# Designing a minibinder for a cyclophilin-like protein

Our target was a cyclophilin-like fold protein from Enterococcus casseliflavus, possibly one domain of a longer chain.

Target sequence: MVITVGQQDFIAKFYENEASKHLINQMPFTLTMSDLNNNEKYYRFSENLPEMTTERPEIIHEGEIMSWNSHTLVLFYQTFTNPYGGYSRIGVIEDPAGLREAMGEEDVEVVFSLENTRE

Starting binder, 72 residues: GVRFESEEEREEYERQRREFRALARRTLRLLKELGDDDEELRDEIIFALRVAAHKYLPHDEFAAIVREVEAQ

Here is the predicted structure of the unmutated complex.
Amino acid sequence: MVITVGQQDFIAKFYENEASKHLINQMPFTLTMSDLNNNEKYYRFSENLPEMTTERPEIIHEGEIMSWNSHTLVLFYQTFTNPYGGYSRIGVIEDPAGLREAMGEEDVEVVFSLENTRE
Amino acid sequence: GVRFESEEEREEYERQRREFRALARRTLRLLKELGDDDEELRDEIIFALRVAAHKYLPHDEFAAIVREVEAQ
Repeated sequence: MVITVGQQDFIAKFYENEASKHLINQMPFTLTMSDLNNNEKYYRFSENLPEMTTERPEIIHEGEIMSWNSHTLVLFYQTFTNPYGGYSRIGVIEDPAGLREAMGEEDVEVVFSLENTRE
Repeated sequence: GVRFESEEEREEYERQRREFRALARRTLRLLKELGDDDEELRDEIIFALRVAAHKYLPHDEFAAIVREVEAQ
């Protein structure tokens, strides 16, 4: 999968689960994502993703992609110690170099697309 | 660092920070007293508070309050 922020493309791996499959089936799509805490961008869907078991990861790493309580997609662009629950793993950006700079501090448009194959 | 155009603006910012810190402590203590029976509701309330406090409490400050309350 390709995640595009501004003019930069990031290669992501999505895990094998129902919420990830649901998102992959919607690609390509664009979200205007809001900032929280200068370490994550989030978007709340009007319709829930398939429910998944949630967890409370002790450390969240830059490049991780998670859902939160089945209705919010979160892209993390910094590594930090996390005290919060409600997360489910969706995927990870394989090489997050430049991600923080691309995300910036404000709302950002993020494009989620399939990798080019032969189209 | 936050930049201010006036002393009044700085004073209001610091007032909001104090208020959000107090609200966070009180809310988290109440959620702890309720226990883990409503884990999803607790997560929703905490997230709403993080969003509301976002401009006044950096991650490290909010997270420290969470850890403080959990240790009590």

The site combined strands, carrying the target's L36, E40, Y42, R44, W68 and H71, with loops carrying N37, R56, N69 and the stretch from F80 to G86. The binder's second helix lay mainly against the strands, and its third against the loops.

All structures and outcomes here came from computational prediction rather than measurement, and real binding may differ. Each round tested a binder mutation against the parent sequence, meaning the best design up to that point.

## 1. H54->Q

With H54->Q, in the second helix, the design ranked higher. Histidine had rested against the target's L36 and hydrogen-bonded to its N37 backbone, and glutamine did the same. The flexible amide may have fitted more comfortably, though the contacts alone did not explain the gain. Q54 joined the parent sequence.

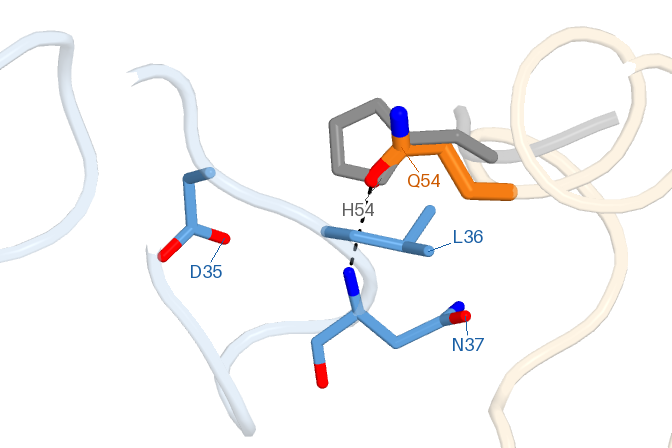
H54->Q beside target D35, L36 and N37, with the old side chain gray, the new one orange and target residues blue. Here and below, any dashes link polar atoms that lie close in one sampled model; the text counts only contacts that most of the models share.

## 2. L41->F

L41->F, also in the second helix, came out far behind in the prediction. Neither side chain touched the target consistently. Elsewhere, the binder's R50 gained a hydrogen bond to the target's Y87, but binder H59 lost its packing against F80 and its hydrogen bond to the T81 backbone. The larger ring may have shifted the helices.

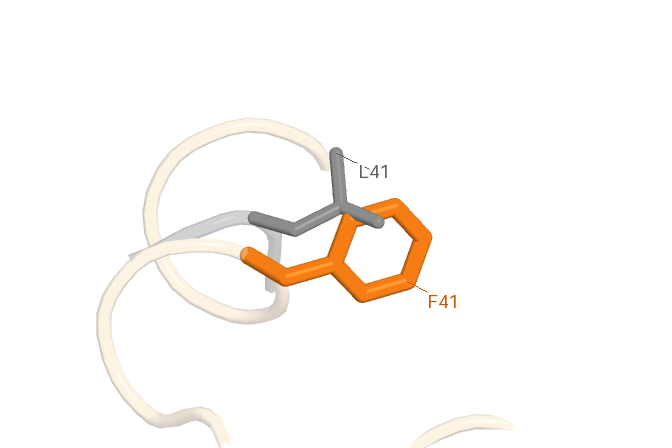
L41->F, with no target residue near enough to draw.

## 3. D36->I

The loop mutation D36->I ranked much lower. Neither residue made lasting contact with the target, yet the binder's H59 traded its bond to the target's T81 backbone for packing and hydrogen bonding with Y84. Aspartate often suits turns, so a branched, hydrophobic replacement perhaps disturbed the loop.

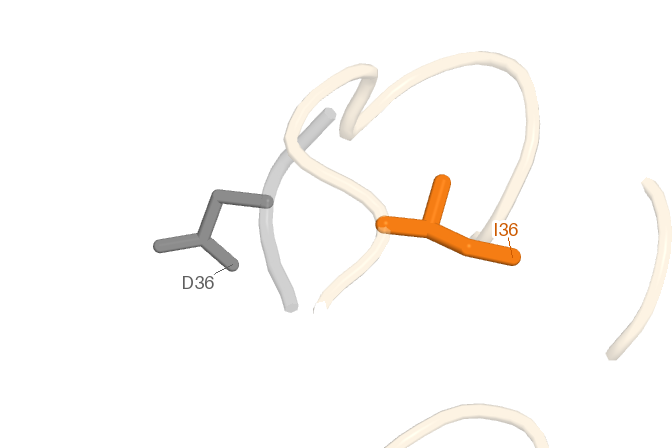
D36->I, with the old binder laid onto the new pose and no target residue in drawing range.

## 4. E7->D

E7->D left the ranking about where it was. This first-helix position had no stable target contact before or after, and the shorter side chain kept its charge. The parent sequence retained E7.

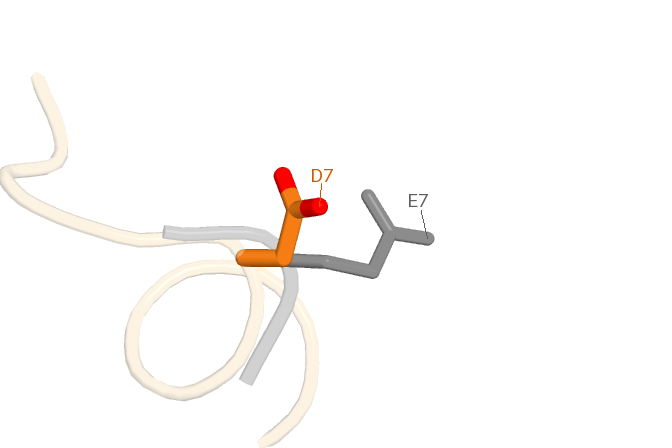
E7->D, with no target residue close enough to show.

## 5. R50->L

R50->L was predicted to diminish binding sharply. From the second helix, arginine had packed against the target's L36 and Y84 and formed a salt bridge with its E40. Leucine kept the packing and added N37, but could not pair with the acid, which probably mattered. The binder's D43 gained contact with target N69, while binder H59 again switched its hydrogen bond from T81 to Y84.

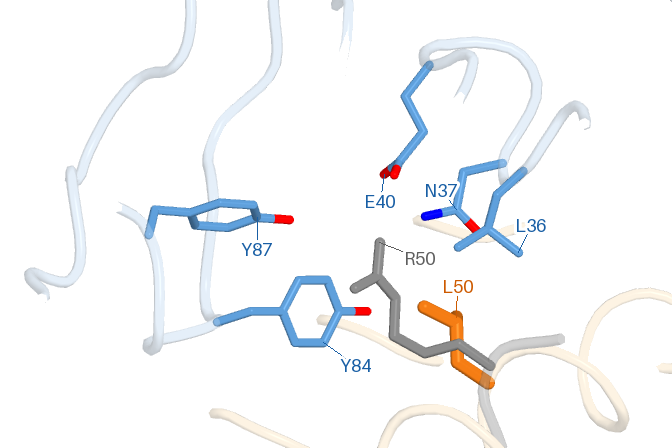
R50->L among target L36, N37, E40, Y84 and Y87.

## 6. V51->L

Next door, V51->L fell far behind the parent sequence. Valine and leucine both only grazed the target's L36 and Y42, so the extra carbon bought nothing there. Meanwhile the binder's H59 lost its hold on target F80 and T81, suggesting that the longer side chain altered how the binder sat.

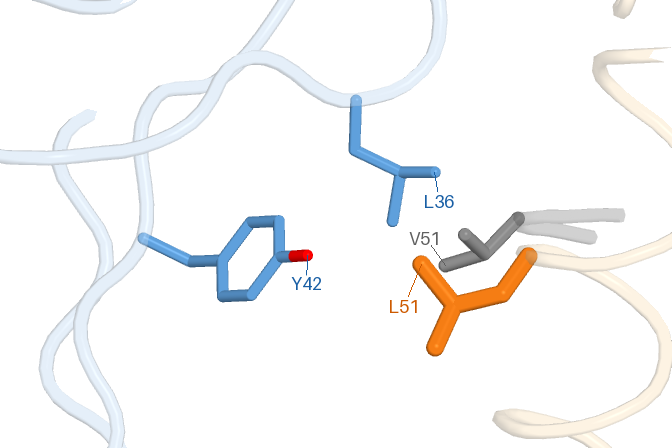
V51->L near target L36 and Y42.

## 7. E44->K

E44->K, in the second helix, ranked lower. Glutamate had formed a salt bridge with the target's R44, leaned on W68 and hydrogen-bonded to H71. Lysine still engaged W68 and H71, but the salt bridge was gone. New hydrogen bonds, from binder E40 to target H71 and binder D43 to target N69, apparently could not compensate.

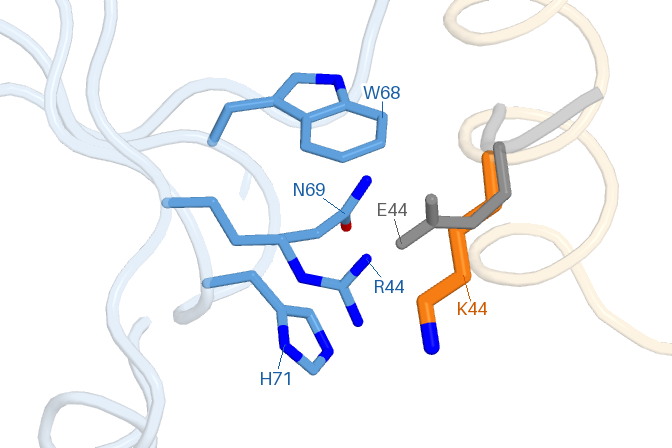
E44->K with target R44, W68, N69 and H71.

## 8. R50->Y

R50->Y came out far behind in the prediction. The model could not place this binder reliably, so tyrosine's contacts were unknown. Like leucine, it lacked the positive charge that had paired with the target's E40, which strengthened the case for arginine.

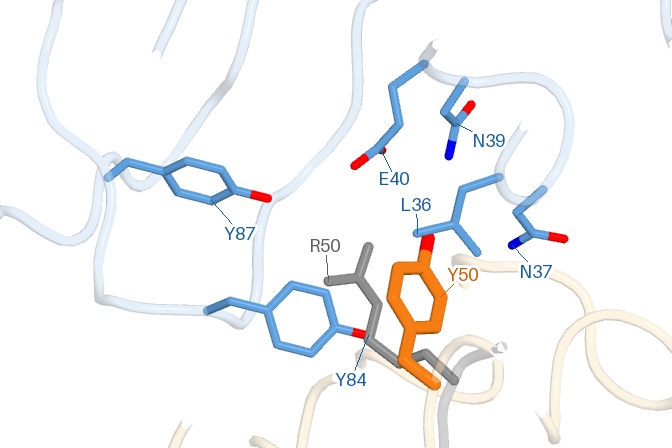
R50->Y with target L36, N37, N39, E40, Y84 and Y87.

## 9. Q54->Y

Q54->Y ranked much lower. Tyrosine packed against the target's L36 and N37 and hydrogen-bonded to D35, and the binder's V51 settled against L36. However, the bond to the N37 backbone, which both histidine and glutamine had made, disappeared. That bond was probably worth more than the added packing.

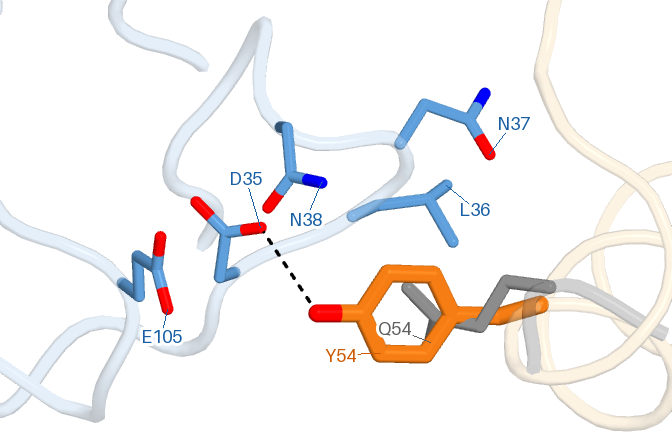
Q54->Y beside target D35, L36, N37, N38 and E105.

## 10. R67->K

In the third helix, R67->K made little difference to the ranking. Arginine had hydrogen-bonded to the target's T81, whereas lysine merely brushed it, so this bond seemed to contribute little. R67 stayed.

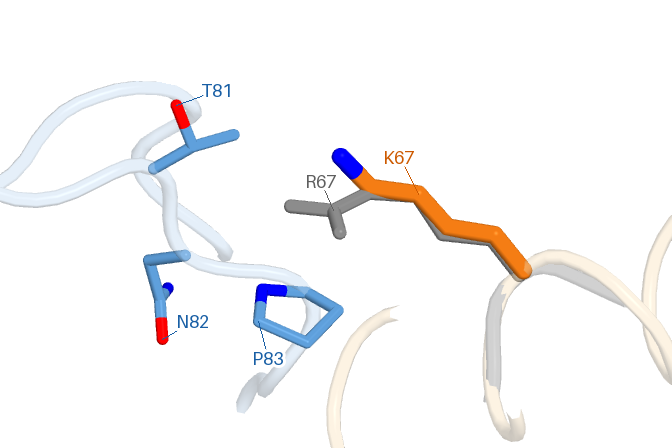
R67->K next to target T81, N82 and P83.

## 11. L57->R

L57->R was predicted to diminish binding greatly. Leucine, in the loop between the second and third helices, had scarcely reached the target's N37, and with arginine the complex became too uncertain to interpret. So light a contact did not explain the drop; leucine may have supported the binder's own fold.

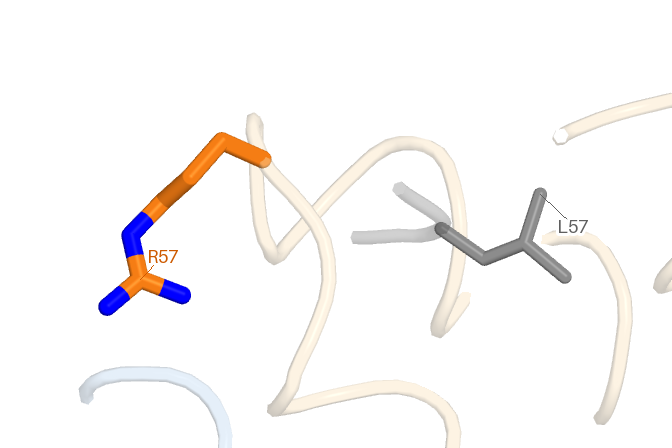
L57->R, with the variant laid onto the earlier design's pose and no target residue in drawing range.

## 12. E70->W

With E70->W, near the end of the third helix, the design ranked far lower. Glutamate had formed a salt bridge with the target's R56, which tryptophan hardly touched. The bond from binder H59 to the target's T81 backbone also vanished. Losing the charge pair may have loosened this whole helix from the site.

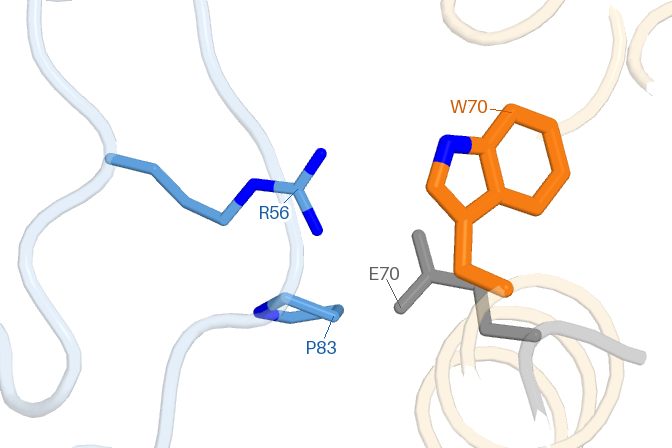
E70->W near target R56 and P83.

## 13. E44->R

E44->R came out behind in the prediction. The new arginine packed against the target's W68 and H71, but put a positive charge near the target's R44, where glutamate had made a salt bridge. Binder D43 again gained a hydrogen bond to target N69. Together with the lysine result, this suggested a preference for an acid here.

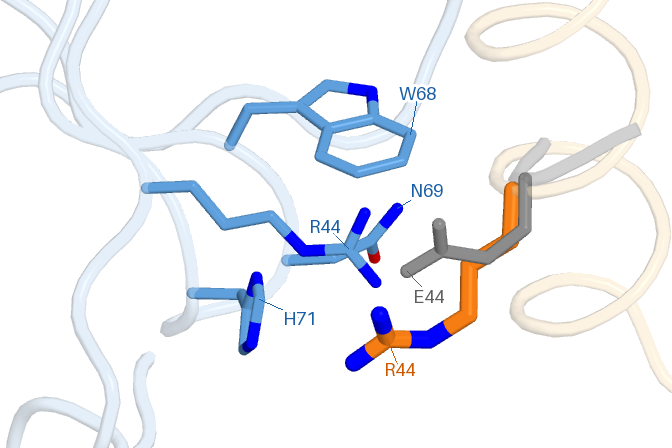
E44->R with target R44, W68, N69 and H71.

## 14. F47->W

F47->W was predicted to boost binding. Phenylalanine, in the middle of the second helix, had nestled against the target's L36, Y42 and W68. Tryptophan kept those contacts and also reached T72, probably covering this largely hydrophobic patch more fully. W47 joined Q54 in the parent sequence.

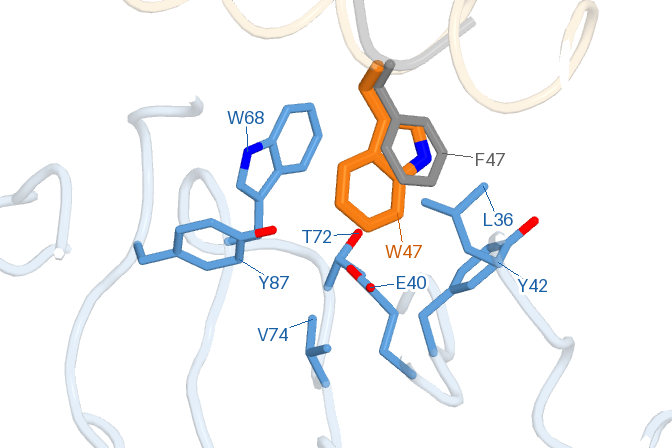
F47->W among target L36, E40, Y42, W68, T72, V74 and Y87.

## 15. D43->N

D43->N, one helical turn earlier, ranked higher. Aspartate had lain against the target's W68 and G85. Asparagine gave up G85, kept W68 and hydrogen-bonded to N69, and the binder's E44 gained a bond to N69 too. A neutral amide, able to both donate and accept hydrogen bonds, plausibly suited this spot better. N43 was carried forward.

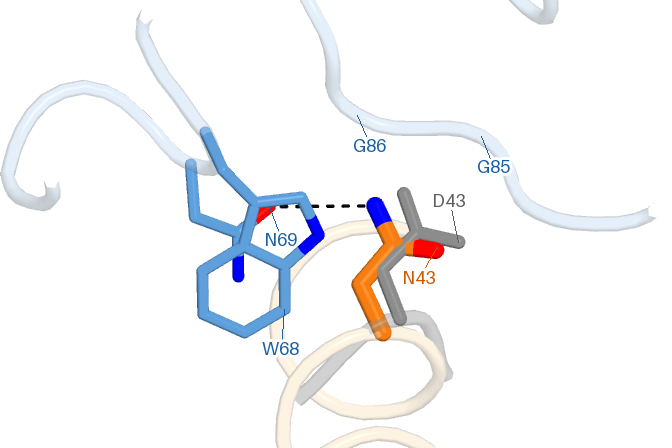
D43->N beside target W68, N69, G85 and G86.

## 16. F20->K

After F20->K, the ranking was essentially unchanged. Despite their different chemistry, neither side chain engaged the target consistently from this first-helix position. The parent sequence kept F20.

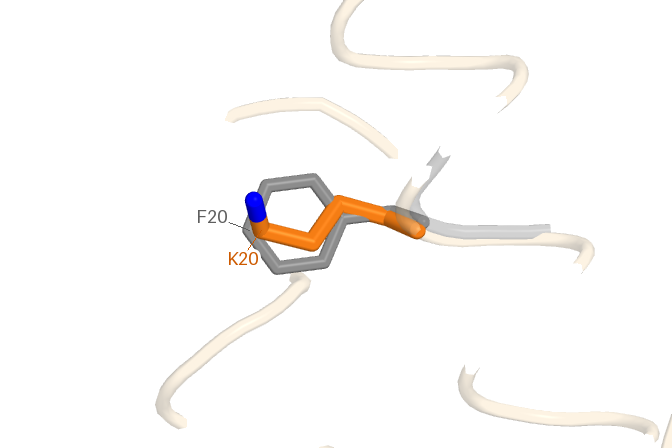
F20->K, with no target residue near enough to draw.

## What the predictions favored

The best design combined H54->Q/F47->W/D43->N. It ranked far higher than the start, and its interface was predicted with confidence.

Final sequence: GVRFESEEEREEYERQRREFRALARRTLRLLKELGDDDEELRNEIIWALRVAAQKYLPHDEFAAIVREVEAQ

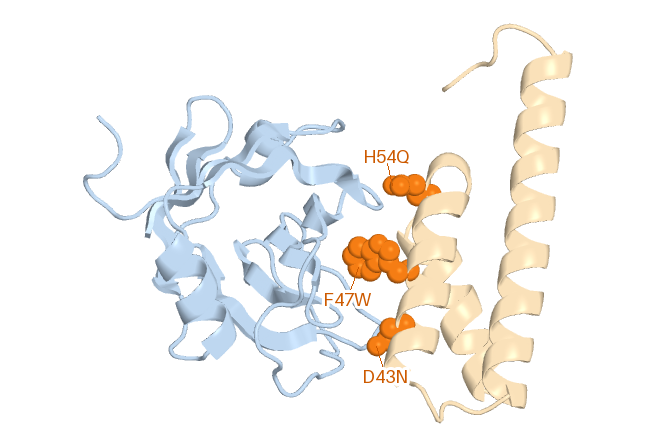
The final complex, with the target pale blue, the binder pale orange and the side chains changed from the start as orange spheres.

At the centre, the predictions favored a large aromatic, binder W47, against the target's L36, Y42, W68 and T72. Around it they favored amides: binder N43 for target N69, and binder Q54 for the target's N37 backbone. They also favored complementary charges, with binder E44 facing target R44, binder R50 facing target E40, and binder E70 facing target R56.

Along the target's loops, binder I46 and F62 covered Y84, while binder A63 and V66 covered P83, though none was varied. Binder H59, also untested, bonded to the target's T81 backbone, and every variant seen to lose that bond ranked far lower.

The changes to avoid, in these predictions, were removing or reversing those paired charges, enlarging binder positions 41 or 51, placing tyrosine at 54, and swapping loop residues D36 or L57 for very different side chains, even though those two made little or no contact with the target.